# Side-chain recognition in a minibinder against an ImpA family protein

The target is a type VI secretion system ImpA family N-terminal domain-containing protein from Enterobacterales.

Target sequence: MYLINFLHIKEELDKRFHPARPDINWQYVHELCISLFNQNGVDLQTASWFVICRQNQAGLDGLNEGLYLIHKILTQHWQTLWPIQTHTRINILSSLSQQLILGIRGTTFVYSDLPILYQIEELLKNINHHFKTLEIKHLVQFDYLENLIIAQARQLENADTLDNNFNSPELSPTINKEDKNPD

Starting minibinder sequence: MLEELKESIKEFLEELKEEVKEIEDSADWRQGFRYAAAMFFLKVLEANGDDEEIIELFEEVLDEVEAE

Folding the sequences together gives this model.
């Protein structure tokens, strides 16, 4: 039962690398991840698959949920987490960060996304703090993901600032979109 | 023979069970055992192709060894 669930998740996710790019059934992946969690608890590989799945299903809401899970694993379960080998854990987390980065770069955010972007920013700050204490921060590339989230939030803040009364476009008839006063 | 394969799987899983018990607190060894067994067998299937009878045999033997 749980071997079959691992196999089916992997087969579905391998569609990402298939030349024909077939559609991925994210709801099926989600159900299989939950089944694995209920059957055998939370391991790092299934948790990584869950995060990727949730980002694809629900965007920033899914990403926030998934990063909360990663943070919980780091703070409460790291010492007993499977797989045990640090090198294997680094490979899983580095692969996860690369997938999440691709998802962020493929998404256009709007001003109403700022509150959840701030939540994700705080989660990533805390996650990267734990990775620093484990001396793996730069090997898993979550600091680049954090910087990408920060940059998206700052870009949205600056666009709103330019639309406010003091920085109205009428007051800048030339293309004065230069970031002369970044926050 | 399938019976010889079953015995080989059982011997492997019994050794893995004891190795995992040495690593984890004895109260929580089952999670690590099932995970490690599944990850190893998944790699075997990737290298040799899927066979439903072998998958079912592995699942059966895994449950047997865990229950011992």

Every structure and outcome here is computed, so a prediction, not an assay, decides how each change fares.

## Step 1. G32I

Binder G32, in helix 2, only grazes target W82. G32I may render the binder far less potent than the starting design, which remains the template, the best design so far. The variant has no reliable predicted pose. Glycine has no side chain and can lie very close to an aromatic ring, so a branched isoleucine probably crowds the tryptophan.

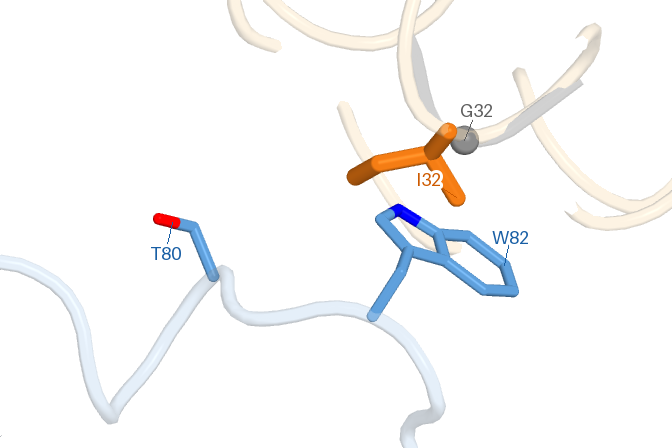
G32I overlaid on the template's pose near target T80 and W82, with the old side chain gray, the new one orange and target residues blue. These views use one predicted model apiece and draw its polar contacts as dashes; the description keeps to bonds found in a majority of the models.

## Step 2. E59F

Binder E59, in helix 3, hydrogen-bonds to the backbone of target M1, L3 and I4 and rests against M1 and L3. For binding to the target, E59F is predicted to be harmful, and it is dropped. The complex cannot be modelled with confidence. Exposed backbone amides at the start of a helix welcome a hydrogen-bond acceptor, and a bulky phenyl ring is presumably a poor substitute.

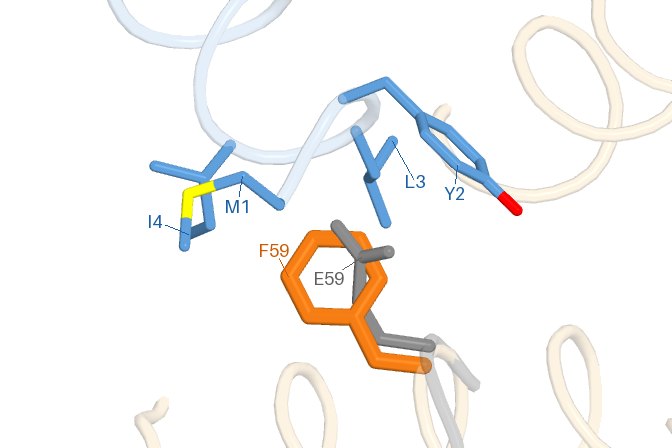
E59F overlaid on the template's pose beside target M1, Y2, L3 and I4.

## Step 3. L42I

Binder L42, in helix 2, lies against target F6 and L7. L42I seems to leave predicted affinity intact, and the template keeps leucine. Isoleucine touches F6 and K10 instead, while binder A38 shifts from target F6 to Y2. An isomer of equal size and similar hydrophobicity apparently covers this patch about as well.

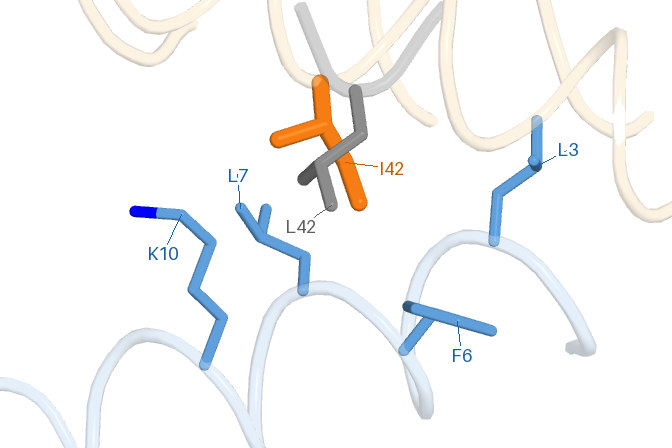
L42I with target L3, F6, L7 and K10.

## Step 4. G32Y

This replacement puts an aromatic ring at binder G32, on the edge of target W82. Applied to the template, G32Y is predicted to disfavor binding strongly, so glycine stays. No dependable pose emerges. Tyrosine can stack with tryptophan given room, but the similar results with branched and flat side chains suggest there is little space here.

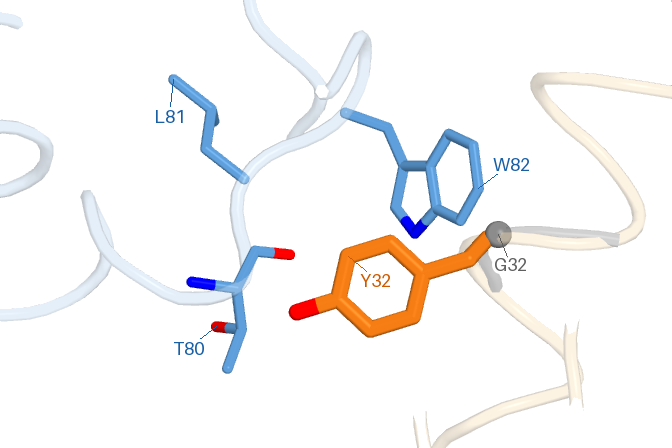
G32Y overlaid on the template's pose near target T80, L81 and W82.

## Step 5. L45V/D51E

Binder L45, in helix 2, touches target L7, while D51, in the following loop, has no lasting target contact. L45V/D51E may render the binder far more potent, and the pair enters the template.

V45 still meets L7, and E51 remains uninvolved. Elsewhere, binder R34 gains a backbone hydrogen bond to target Y2, A38 reaches Y2, and F41 reaches L7, while the salt bridge from binder E46 to target K10 disappears. A shorter residue at 45 might let helix 2 settle closer, but neither replacement is tested alone, so the credit belongs to the pair.

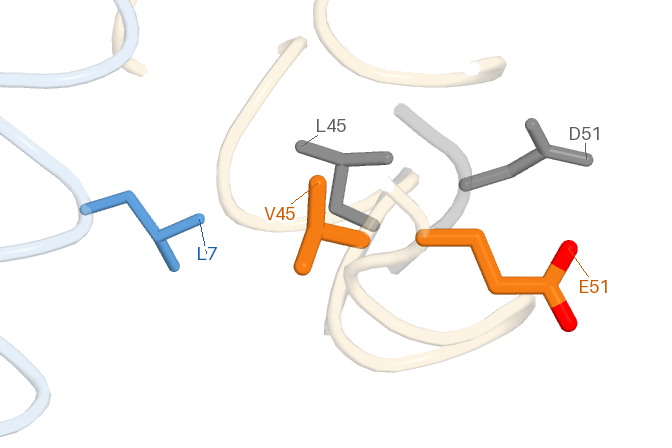
L45V/D51E with target L7.

## Step 6. R34Y/F41L

Both positions lie in binder helix 2. R34 rests against target Y2 and N40 and makes a backbone hydrogen bond to Y2, while F41 covers target L3 and L7. For binding to the target, R34Y/F41L is predicted to be very harmful, and neither replacement is kept. The variant cannot be placed reliably. Losing a flexible polar side chain and a broad ring together may weaken both ends of the helix's contact, though this step cannot apportion the loss.

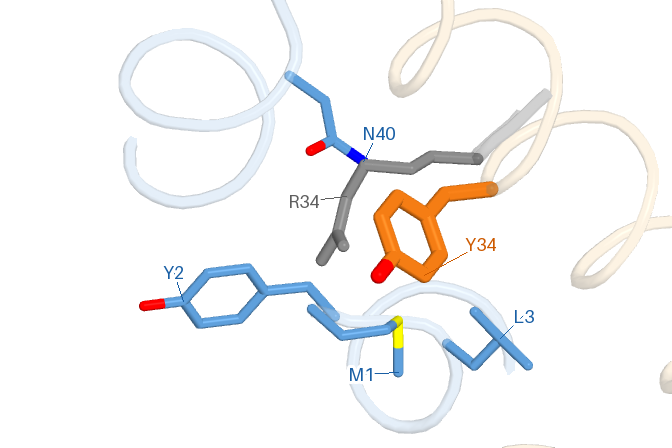
R34Y overlaid on the template's pose near target M1, Y2, L3 and N40.

## Step 7. A36K

Binder A36, in helix 2, makes no consistent contact with the target. A36K seems to enhance predicted affinity and joins the template. The lysine lies against target W82, and binder Q31 now touches that residue too. Lysine's long hydrocarbon stem suits an indole ring, and its charge could add a cation–π attraction. One helical turn from G32, length is apparently useful for reaching the same tryptophan.

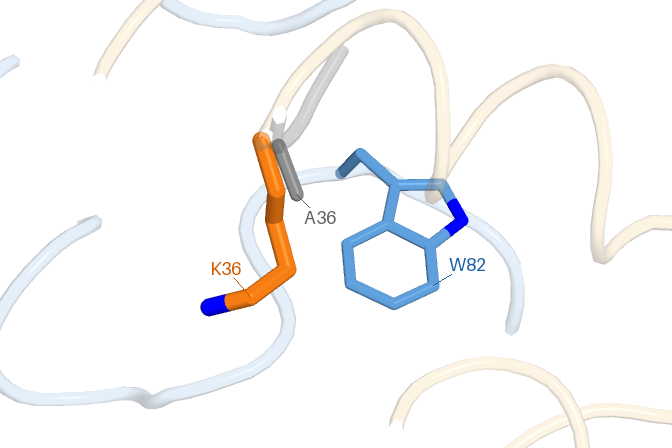
A36K with target W82.

## Step 8. R34Y

Binder R34, which spans target Y2 and N40, is now replaced alone. Applied to the template, R34Y disfavors binding in the model, and arginine is retained.

Tyrosine keeps contact with Y2 but loses N40 and the backbone hydrogen bond. Binder Y35 and A38 also lose interactions with Y2. Farther away, binder E51 meets target L7 and takes the place of D50 near the like-charged target E11. Arginine's reach and flexibility probably link the aromatic Y2 and polar N40 better than a rigid ring can.

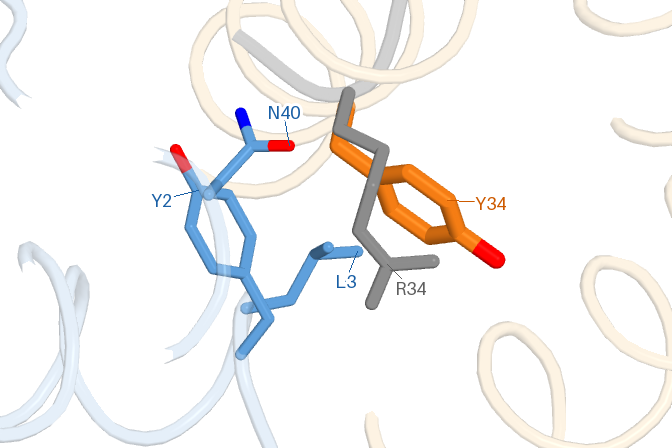
R34Y with target Y2, L3 and N40.

## Step 9. I55V

Binder I55, in helix 3, sits against target I4 and L7. I55V may leave the binder about equally potent, and the template is unchanged. Valine, one carbon smaller, holds I4 but no longer reaches L7. That contact seems dispensable, perhaps because binder F41, L42 and V45 already surround L7.

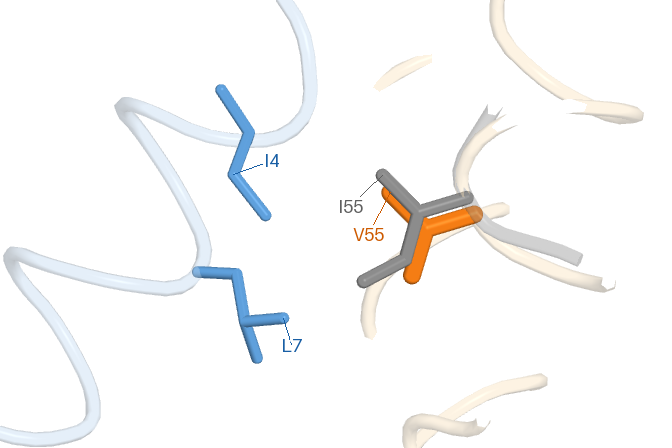
I55V with target I4 and L7.

## Step 10. F41L

Binder F41, whose ring bridges target L3 and L7, is the only position changed. For binding to the target, F41L is predicted to be harmful, so phenylalanine stays.

Leucine retains only L3. Binder R34, Y35 and A38 lose interactions with target Y2, although R34 gains a hydrogen bond to the backbone of target Q39 and Y35 reaches target F6. Hydrophobicity alone appears insufficient: the ring's breadth probably both covers the leucines and helps seat helix 2.

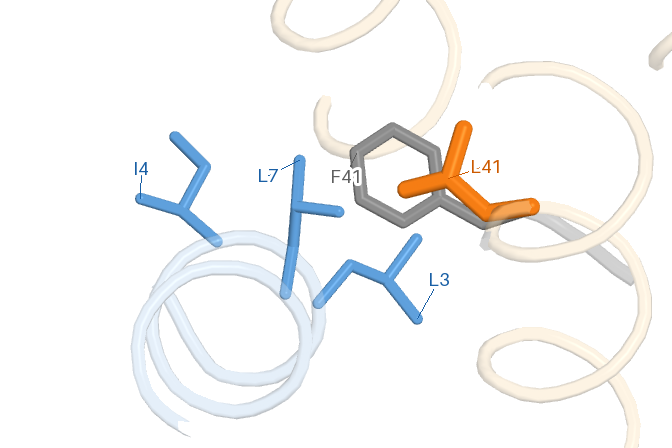
F41L with target L3, I4 and L7.

## Step 11. L62A

Binder L62, in helix 3, presses against target Y2 and L3. L62A seems to enhance predicted affinity and is carried forward.

Alanine only skims those residues. Binder R34 gains hydrogen bonds to target N40 and the Q39 backbone, while binder Q31 gives up its interactions with N40. Removing bulk may relieve crowding near the target's N-terminus and let the arginine settle, although the contacts do not establish this.

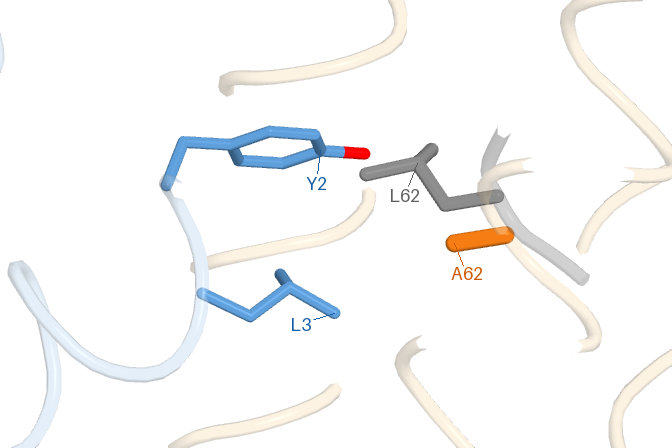
L62A with target Y2 and L3.

## Step 12. M39E/F41L

In binder helix 2, M39 touches target F6, and F41 touches target L3 and L7. Applied to the template, M39E/F41L is expected to disfavor binding strongly and is discarded. Its pose is too uncertain to interpret. F41L already carried a penalty in an earlier template, and a carboxylate against the nonpolar F6 plausibly adds another, but M39E is not tested alone.

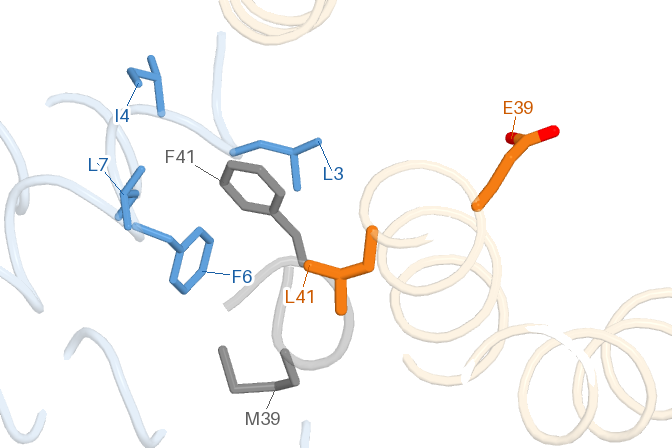
M39E/F41L overlaid on the template's pose near target L3, I4, F6 and L7.

## Step 13. L42V

In the current template, binder L42 contacts target F6, L7 and K10. L42V may render the binder far less potent, and leucine remains.

Valine touches the same residues. Binder I55 loses target L7, and the salt bridge between binder E46 and target K10 returns. These shifts do not readily explain so large a loss. Since isoleucine, also β-branched, was tolerated in the starting design, the likelier cause is too little volume to fill the site snugly.

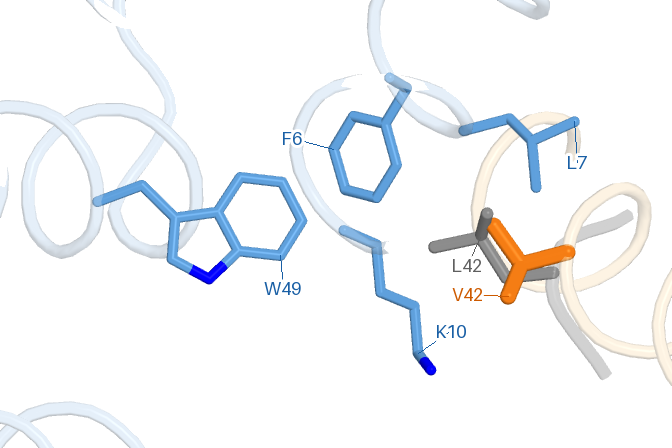
L42V with target F6, L7, K10 and W49.

## Step 14. I23T

Binder I23, in helix 1, rests on target I84. For binding to the target, I23T is predicted to be inconsequential, and it is not adopted. Threonine merely brushes W82 and I84, while binder Q31 regains contact with target N40, including a hydrogen bond to its backbone. Either the I84 contact contributes little or the recovered polar interaction offsets it.

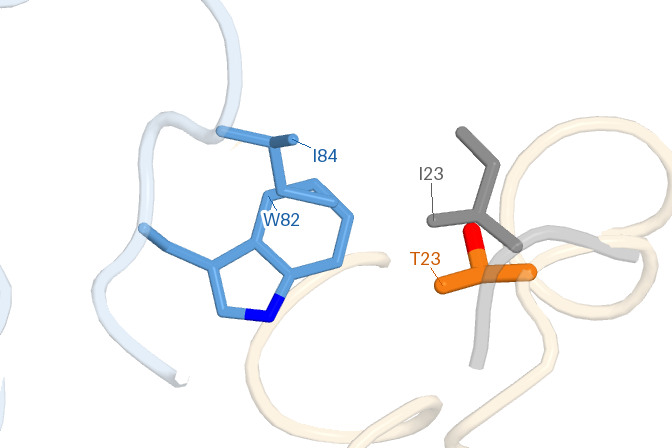
I23T with target W82 and I84.

## Step 15. M39V/E59Q

Binder M39 lies against target F6, and binder E59 by now only rests against target L3. M39V/E59Q seems to diminish predicted affinity, and the template stands.

V39 has no stable target contact. Q59 hydrogen-bonds to the backbone of target M1, Y2 and L3 and lies against them, and binder E24 touches target W82. Losing methionine's reach to F6 may outweigh these additions, but removing the charge at 59 could also matter, and the effects are not separated.

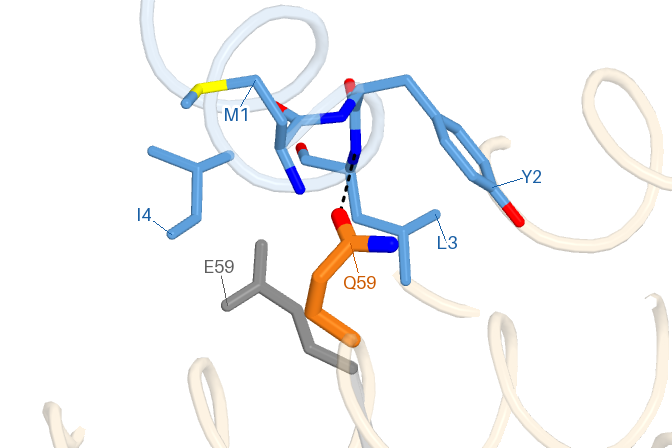
E59Q with target M1, Y2, L3 and I4.

## Step 16. E14R/F41L

Binder E14, in helix 1, has no persistent target contact, while F41 spans target L3 and L7. Applied to the template, E14R/F41L strongly disfavors binding in the model and is not kept.

R14 stays clear of the target, and L41 again holds only L3. Binder L42 loses target F6 and I55 loses target I4, while binder A27 and A37 gain target T80 and L3, respectively. The hydrophobic patch appears to loosen. The loss exceeds that of F41L alone, but the template has changed too, so the charge reversal's share is unknown.

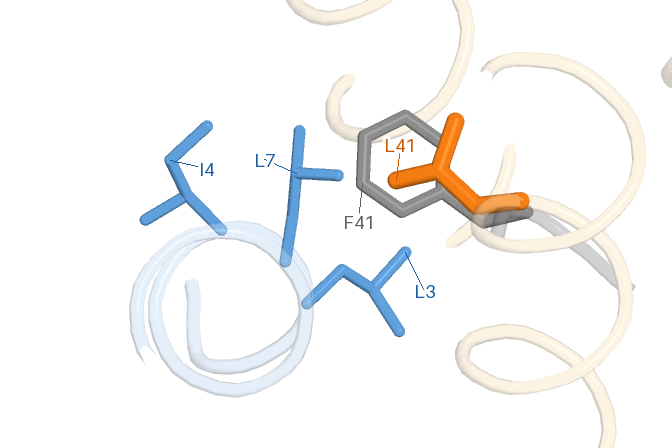
F41L with target L3, I4 and L7.

## What the target asks of a binder

The best design carries A36K/L45V/D51E/L62A. It is predicted to bind far better than the starting design, through a confidently modelled interface.

Final sequence: MLEELKESIKEFLEELKEEVKEIEDSADWRQGFRYKAAMFFLKVVEANGDEEEIIELFEEVADEVEAE

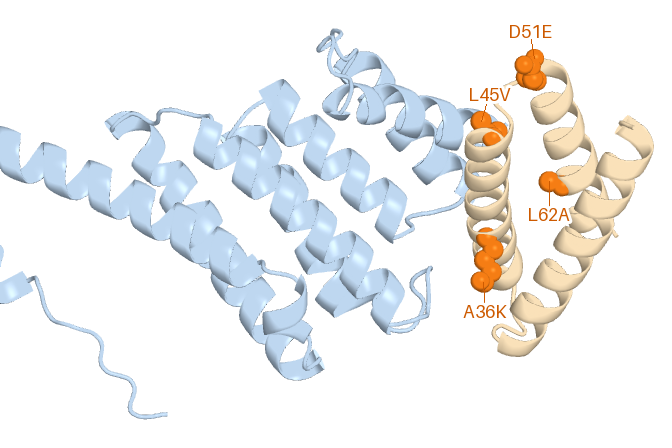
The whole final complex, with the target pale blue, the binder pale orange and side chains that differ from the start as orange spheres.

The predictions favor close hydrophobic packing on target L3, I4, F6 and L7, mainly from binder helix 2. They prefer a broad ring at 41 and a residue of leucine's or isoleucine's size at 42. Methionine at 39 reaches F6, and both variants replacing it fare worse, though each carries another replacement. Valine at 45 is favored in combination with E51, and position 55 accepts isoleucine or valine. Near the target's N-terminus, alanine is preferred to leucine at 62, and glutamate to phenylalanine at 59.

Target Y2, Q39 and N40 appear to suit a long hydrogen-bond donor, supplied by binder R34. Around target W82, the predictions favor glycine at 32 and the reach of lysine at 36. Binder V20, Q31 and Y35 also meet this tryptophan, though none is varied, and nearby position 23 tolerates threonine.

The models argue against bulk at 32, aromatic replacements at 34 or 59, and smaller side chains at 41 or 42. Extra contacts are no guarantee: the salt bridge to target K10 vanishes in a large predicted gain and returns in a large predicted loss.